# A nanobody against a DUF861 protein, swap by swap

The starting design is a nanobody that lays CDR1 and CDR3 across strands and neighboring loops of a DUF861 domain-containing protein from Actinomycetes.

Target: MIELSVATEDLSLPEDYPLENVLYGTPAAKVQWLRTSTQGEGQLYVGVFTCEPCGVEDELLGDESVYMLEGRMTVEVIGGESVSLGAGDMASFPKGTKTVVHVHEPIKKFFVISG

Starting binder: QVQLVESGGGLVQAGGSLRLSCAVSGRTSVVAAFGWFRQAPGKEREFVAGIKVNDGSTYVADSAKGRFTISRDNAKNSVYLQMDSLKPEDTALYYCAAIPPFRSRNVDNAKVYNYWGQGTQVTVSS

Backbone model:
């Protein structure tokens, strides 16, 4: 049986999403959850994330794929190349990727995280 | 929306025991860990104990080691803090809190908790 979520009715109200290792800027991020899994077959989280301009260090604790709806950010991959993303761009990063994320303009991204 | 409601606080004599409960409701699939924090008047909030959902690993602050135990009952959607050998300096408002998925494994860092209860008062008299 396939579990189906419909964006408008299943999207949670925006919730603060605390950022831990903030390098600069104001850590004002929010998340809205569309689909979350509680089953033991693996974790799946789908939603919308917003963040005001800031710089943060992060390590991805799951595989993360994103579609940028608004704004601009640069993902500096430690030990790799930086990726710049604006509205309409997509990116996918494997679990364990260590980053410095630079949010240049307020972002809104659709994300899928599995791990 | 995750809701956390603490209970079990009260007045207890030094050397006594108290068990705090945290009832967890709402979208609990977005919780990766739970923590207990406390705040005495005029002081900053401090970490007491934490427990990870995925493997049950527990963490206890140095000030509470050997005296406090955190546990979780999945069937009852509850998190507990067993407090033994209580001292007057344990007097504080105790908060249950939760960490969203994909946060750091640093359960002692209050900055990573995005769900907080309203607190339950523990008062330890001499």
């Amino acid at each position: 049986m396939i579990e189906l979520s419909v964006a408008t009715e299943d999207l949670s109200l925006p919730e603060d999403y605390p950022l831990e290792n903030v390098l600069y800027g104001t850590p004002a991020a929010k998340v809205q959850w569309l689909r979350t899994s509680t089953q033991g077959e693996g974790q799946l989280y789908v939603g919308v994330f917003t963040c005001e301009p800031c710089g943060v260090e992060d390590e991805l604790l799951g595989d993360e794929s994103v579609y940028m709806l608004e704004g601009r950010m640069t993902v500096e991959v430690i030990g790799g190349e930086s990726v710049s993303l604006g509205a309409g761009d997509m990116a996918s990063f494997p679990k364990g990727t260590k980053t410095v994320v630079h949010v240049h303009e307020p972002i809104k991204k659709f994300f899928v995280i599995s791990g | 929306q995750v809701q956390l409601v603490e209970s079990g606080g009260g007045l207890v004599q030094a050397g006594g025991s108290l068990r705090l409960s945290c009832a967890v409701s709402g979208r609990t699939s977005v919780v990766a860990a739970f923590g207990w924090f406390r705040q005495a008047p005029g002081k900053e909030r401090e970490f007491v104990a934490g427990i990870k959902v995925n493997d049950g690993s527990t963490y206890v602050a140095d000030s509470a080691k050997g005296r406090f135990t955190i546990s979780r009952d999945n069937a009852k959607n509850s998190v507990y803090l067993q407090m033994d050998s209580l001292k007057p300096e344990d007097t504080a408002l105790y908060y249950c809190a939760a960490i969203p998925p994909f946060r750091s494994r640093n359960v002692d860092n209050a900055k990573v908790y995005n769900y907080w209860g309203q607190g339950t008062q523990v008062t330890v008299s001499s």

Numbering runs sequentially along each chain, without an antibody scheme. CDR1 meets the target's W33, T36 and Y45. CDR3 follows the target loop from E15 to E20 and sets the binder's F102 against the target's Y45, L61, G62 and I113.

Every structure and binding effect here is computed, not measured. Each candidate is built from, and compared with, the best design so far: the reference.

## Y113->F

With Y113->F, predicted binding suffers. The binder's Y113, in CDR3, only grazes the target's P18, yet without its hydroxyl the complex cannot be modelled reliably. The contacts don't explain why.

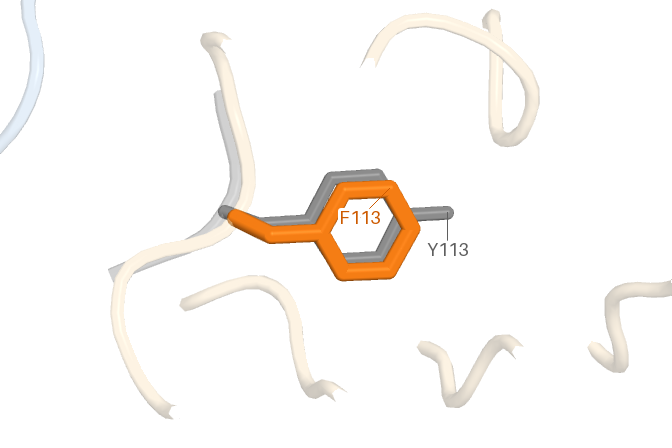
Y113->F, old side chain gray and new orange, with no target residue (blue in close-ups) near enough to draw. Dashes in these pictures mark polar contacts in a single prediction; the text goes by what most predictions agree on, which may be fewer bonds.

## R103->W

The prediction for R103->W is that binding is about flat. In CDR3, the arginine lies against the target's Y17 and L19 and hydrogen-bonds to its P18 backbone. Tryptophan instead meets the target's L61 and K95, while the binder's S29 and F102 lose contacts. Gains and losses may cancel, and the reference stands.

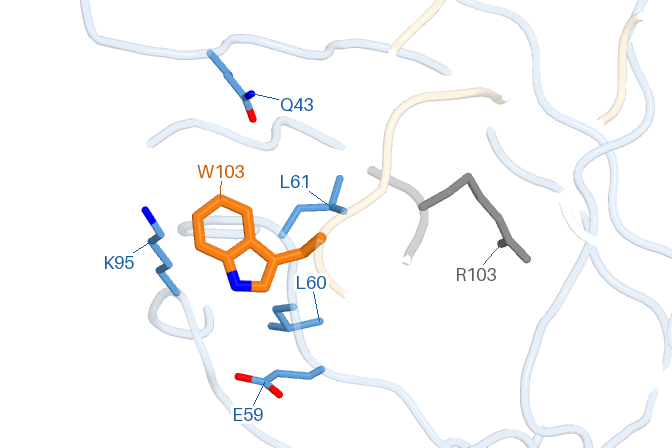
R103->W, with the old binder overlaid on the new pose, near target Q43, E59, L61 and K95.

## P101->L and N106->D

With P101->L and N106->D in place, the nanobody is expected to bind worse. Its P101 rests on the target's W33 and Y45 and makes a backbone hydrogen bond to Y17, whereas its N106 just brushes target E20. No dependable pose emerges. Losing the rigid proline is the likelier cause, but the two CDR3 swaps aren't separated.

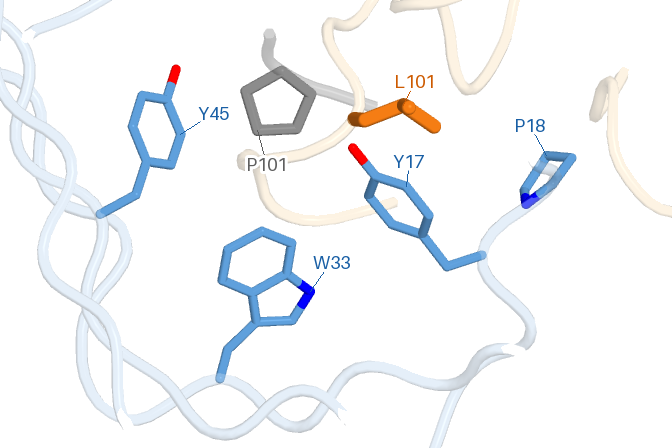
P101->L beside target Y17, P18, W33 and Y45.

## S29->P and R103->S

For S29->P with R103->S, computed binding suffers. The binder's S29, in CDR1, hydrogen-bonds to target T36 and, through its backbone, Y45. Proline has neither hydroxyl nor backbone NH, and the second swap shortens the side chain lying along target Y17 and L19. The pose is uncertain, and this pair alone cannot apportion blame.

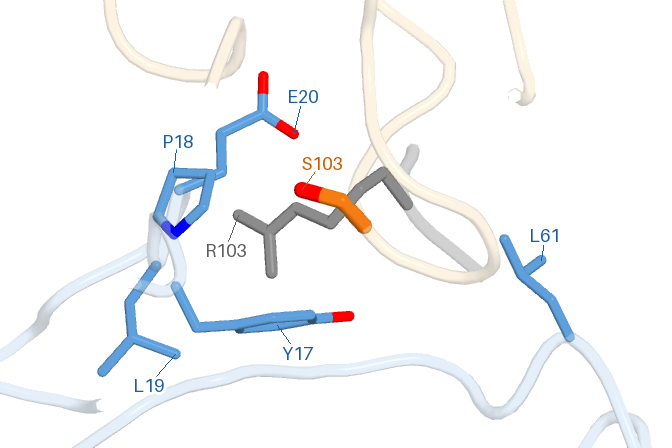
R103->S beside target Y17, P18, L19 and E20.

## P100->A

The call for P100->A is that predicted binding is down. This CDR3 proline leans on the target's Y17, and the alanine version finds no convincing placement. The ring probably supplies both contact surface and loop stiffness.

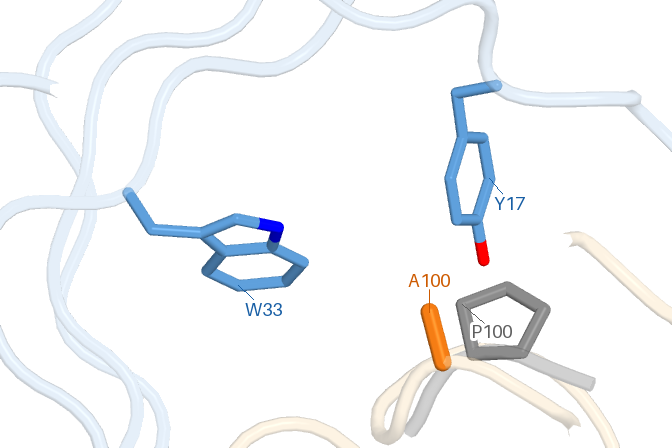
P100->A beside target Y17 and W33.

## R103->K

Carrying R103->K, the binder is predicted to bind about the same. Lysine keeps the contact with target Y17 and the hydrogen bond to the P18 backbone, and rests on P18 instead of L19. One long, positive side chain apparently stands in for another. The reference keeps arginine.

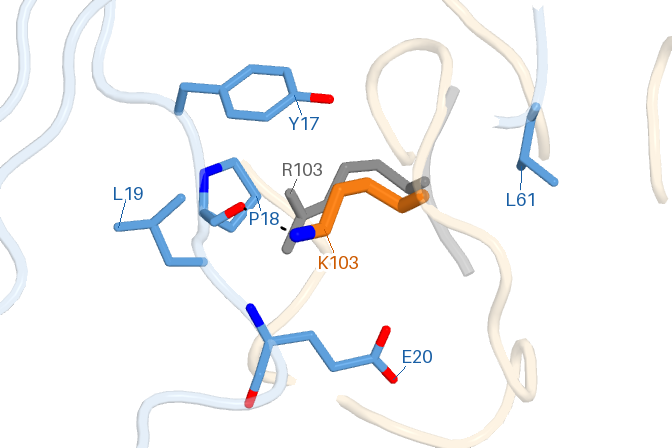
R103->K beside target Y17, P18, L19 and E20.

## A33->V and V112->S

As for A33->V with V112->S, modelled binding suffers. The binder's A33, in CDR1, has no lasting target contact, while its V112, in CDR3, sits against target E20. The candidate has no trustworthy pose. Crowding within the nanobody or lost nonpolar contact could be responsible.

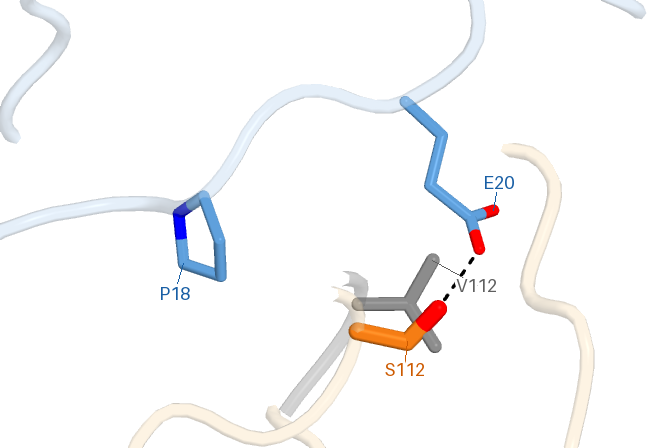
V112->S beside target P18 and E20.

## V112->R

For V112->R, the computed call is that binding is down. Arginine might seem a natural partner for the target's E20, but no reliable complex forms in the model. The compact valine probably fits a space that a long, charged chain cannot.

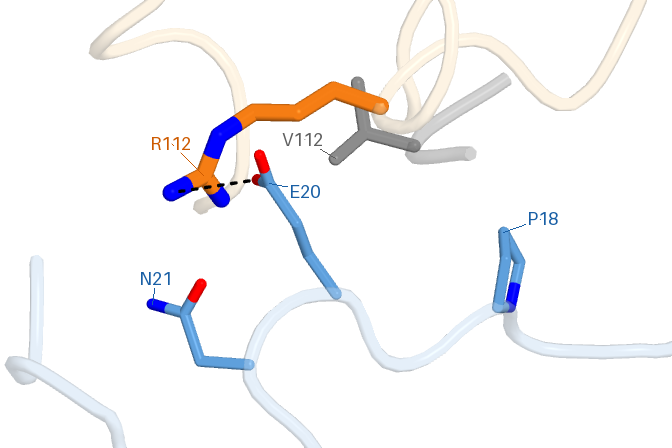
V112->R beside target P18, E20 and N21.

## F102->G and V112->R

With F102->G and V112->R together, binding is expected to be weaker. Glycine removes the ring that meets the target's Y45, L61, G62 and I113, and the placement becomes uncertain. Since V112->R is unfavorable alone, the glycine's share is unknown.

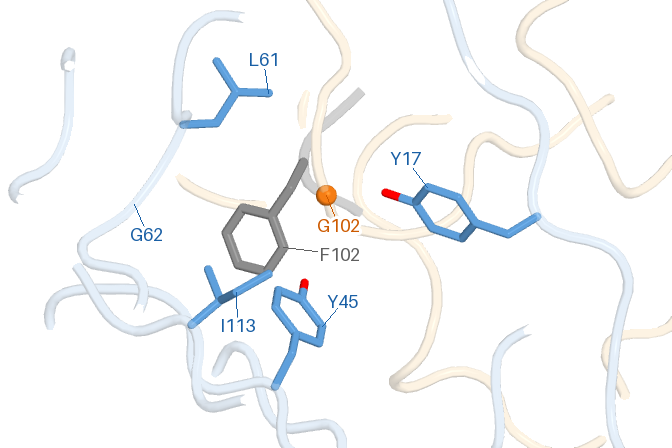
F102->G beside target Y45, L61, G62 and I113.

## N114->R

With N114->R, predicted binding suffers. This CDR3 asparagine hydrogen-bonds to the target's D16 backbone and touches its P18. The arginine version has no well-defined pose, perhaps because it overshoots a short-range polar contact.

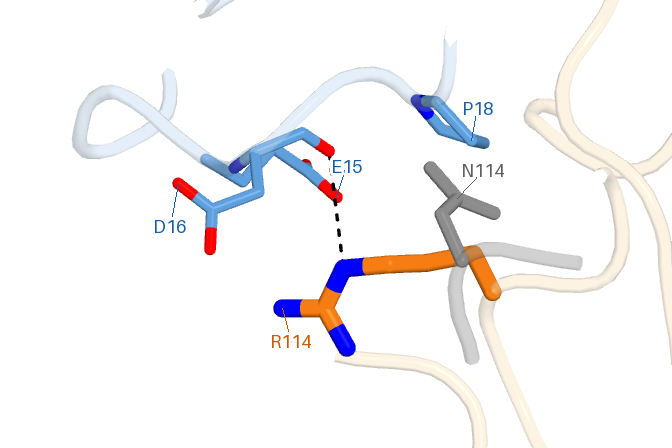
N114->R beside target E15, D16 and P18.

## R27->E

The prediction for R27->E is that binding is down. In CDR1, the arginine lies on the target's W33 and hydrogen-bonds to its T36. Glutamate gives no dependable pose. A negative charge plausibly suits neither the aromatic ring nor the target's nearby D10.

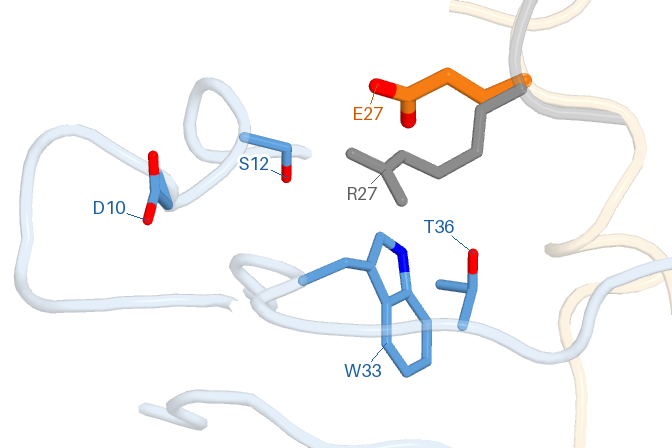
R27->E beside target D10, S12, W33 and T36.

## R103->S

With R103->S alone, the nanobody is predicted to bind better, and this becomes the reference. Serine gives up the contact with target L19 but stays against Y17, and the backbones of binder S103 and F102 both gain hydrogen bonds to that tyrosine. A small side chain may let the loop settle as arginine, lysine and tryptophan do not. This also points to S29->P as the problem in the earlier pair.

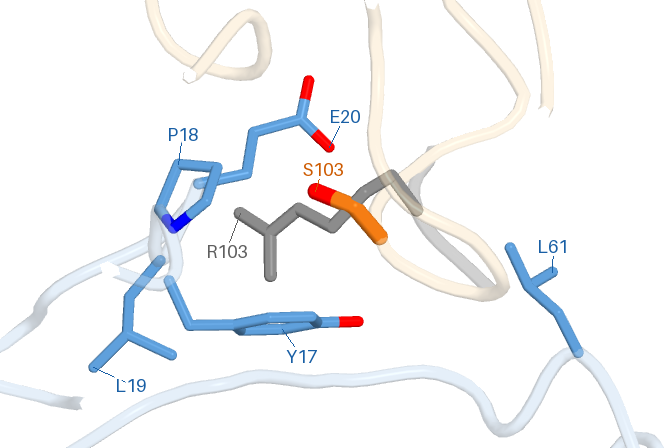
R103->S beside target Y17, P18, L19 and E20.

## F102->V

In the case of F102->V, computed binding suffers. Valine touches the target's Y17 and I113 but no longer reaches Y45, L61 or G62, and the backbone bond to Y17 goes. The binder's R105 also shifts its salt bridge from target E59 to D58. Valine seems too small to span this patch.

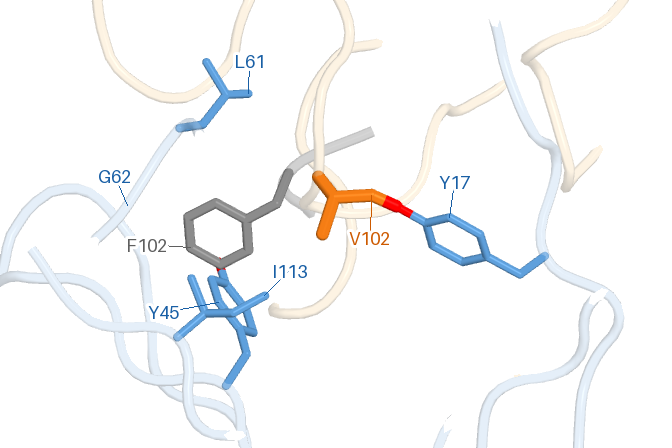
F102->V beside target Y17, Y45, L61 and I113.

## V112->T

The call for V112->T is that modelled binding is down. Threonine still touches the target's E20, and the binder's R105 again trades target E59 for D58. Because threonine is shaped much like valine, polarity is the suspect, consistent with the serine and arginine candidates.

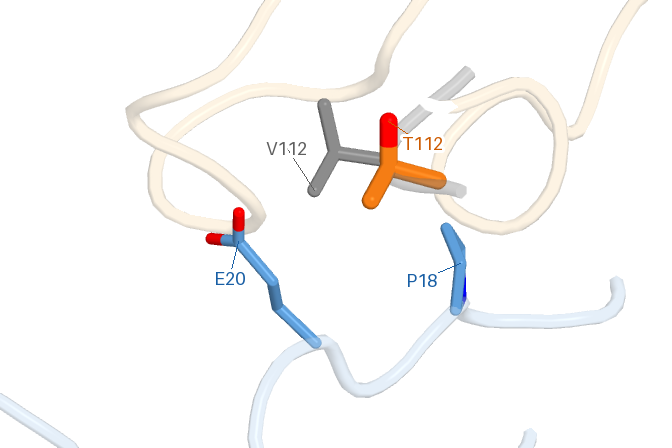
V112->T beside target P18 and E20.

## V30->Y

With V30->Y in CDR1, the binder is expected to bind worse. Tyrosine keeps valine's contacts with target W33 and T36 and adds S12, so lost contact is no explanation. Its bulk may be awkward here.

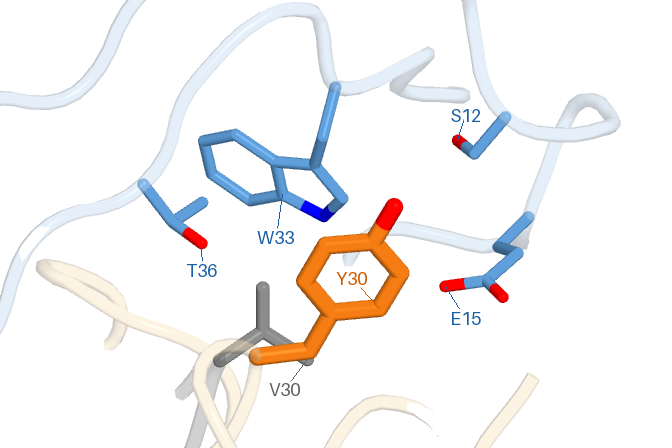
V30->Y beside target S12, E15, W33 and T36.

## S29->T

For S29->T, predicted binding improves, and the swap joins R103->S in the reference. Threonine preserves the hydrogen bonds to target T36 and Y45 and also meets S37 and T38. Its extra methyl group probably adds packing without sacrificing the hydroxyl.

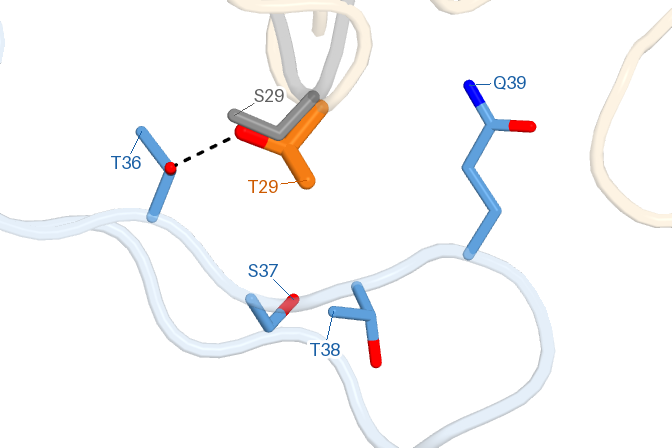
S29->T beside target T36, S37, T38 and Q39.

## V30->T and F102->Y

The computed call for V30->T with F102->Y is that binding is up, and both enter the reference. The binder's T30 touches target W33 and T36 as valine does. Its Y102 keeps the ring's contacts and adds a hydrogen bond to the target's G115 backbone. That bond is an attractive explanation, but neither swap is tested alone.

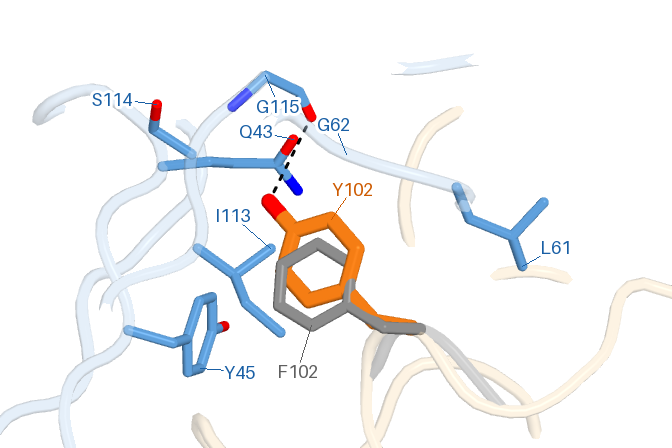
F102->Y beside target Y45, L61, I113 and G115.

## The resulting design

The best design overall carries S29->T, V30->T, F102->Y and R103->S. Its predicted binding is far better than the starting design's, though the modelled interface is only moderately certain.

Final binder: QVQLVESGGGLVQAGGSLRLSCAVSGRTTTVAAFGWFRQAPGKEREFVAGIKVNDGSTYVADSAKGRFTISRDNAKNSVYLQMDSLKPEDTALYYCAAIPPYSSRNVDNAKVYNYWGQGTQVTVSS

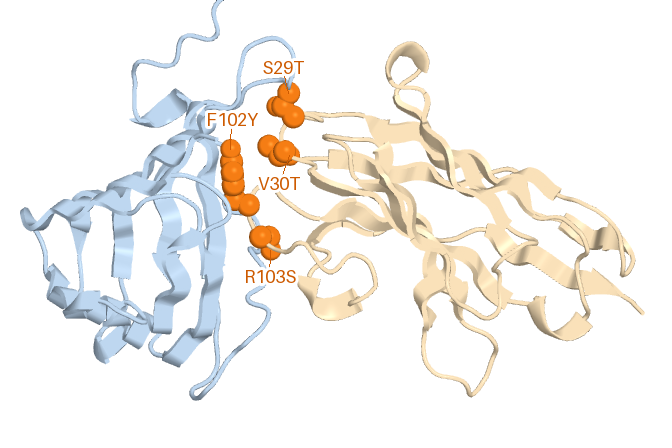
The final complex, target pale blue and binder pale orange, with changed side chains as orange spheres.

## What this target wants

The predictions favor a CDR3 that fits closely around the target's Y17: prolines at binder positions 100 and 101, an aromatic ring at 102 to cover target Y45, L61 and I113, and a small serine at 103. Further along, they favor the binder's nonpolar V112 against target E20 and its short, polar N114 by the target's D16 backbone. Binder Y113 is worth keeping despite its scant contact.

In CDR1, facing target W33 and T36, they favor arginine at 27, threonine at 29 and a compact residue at 30.

They disfavor shrinking binder positions 100 or 102, glutamate at 27, tyrosine at 30 and probably proline at 29. They also disfavor arginine at 112 or 114, however inviting the acidic target loop looks.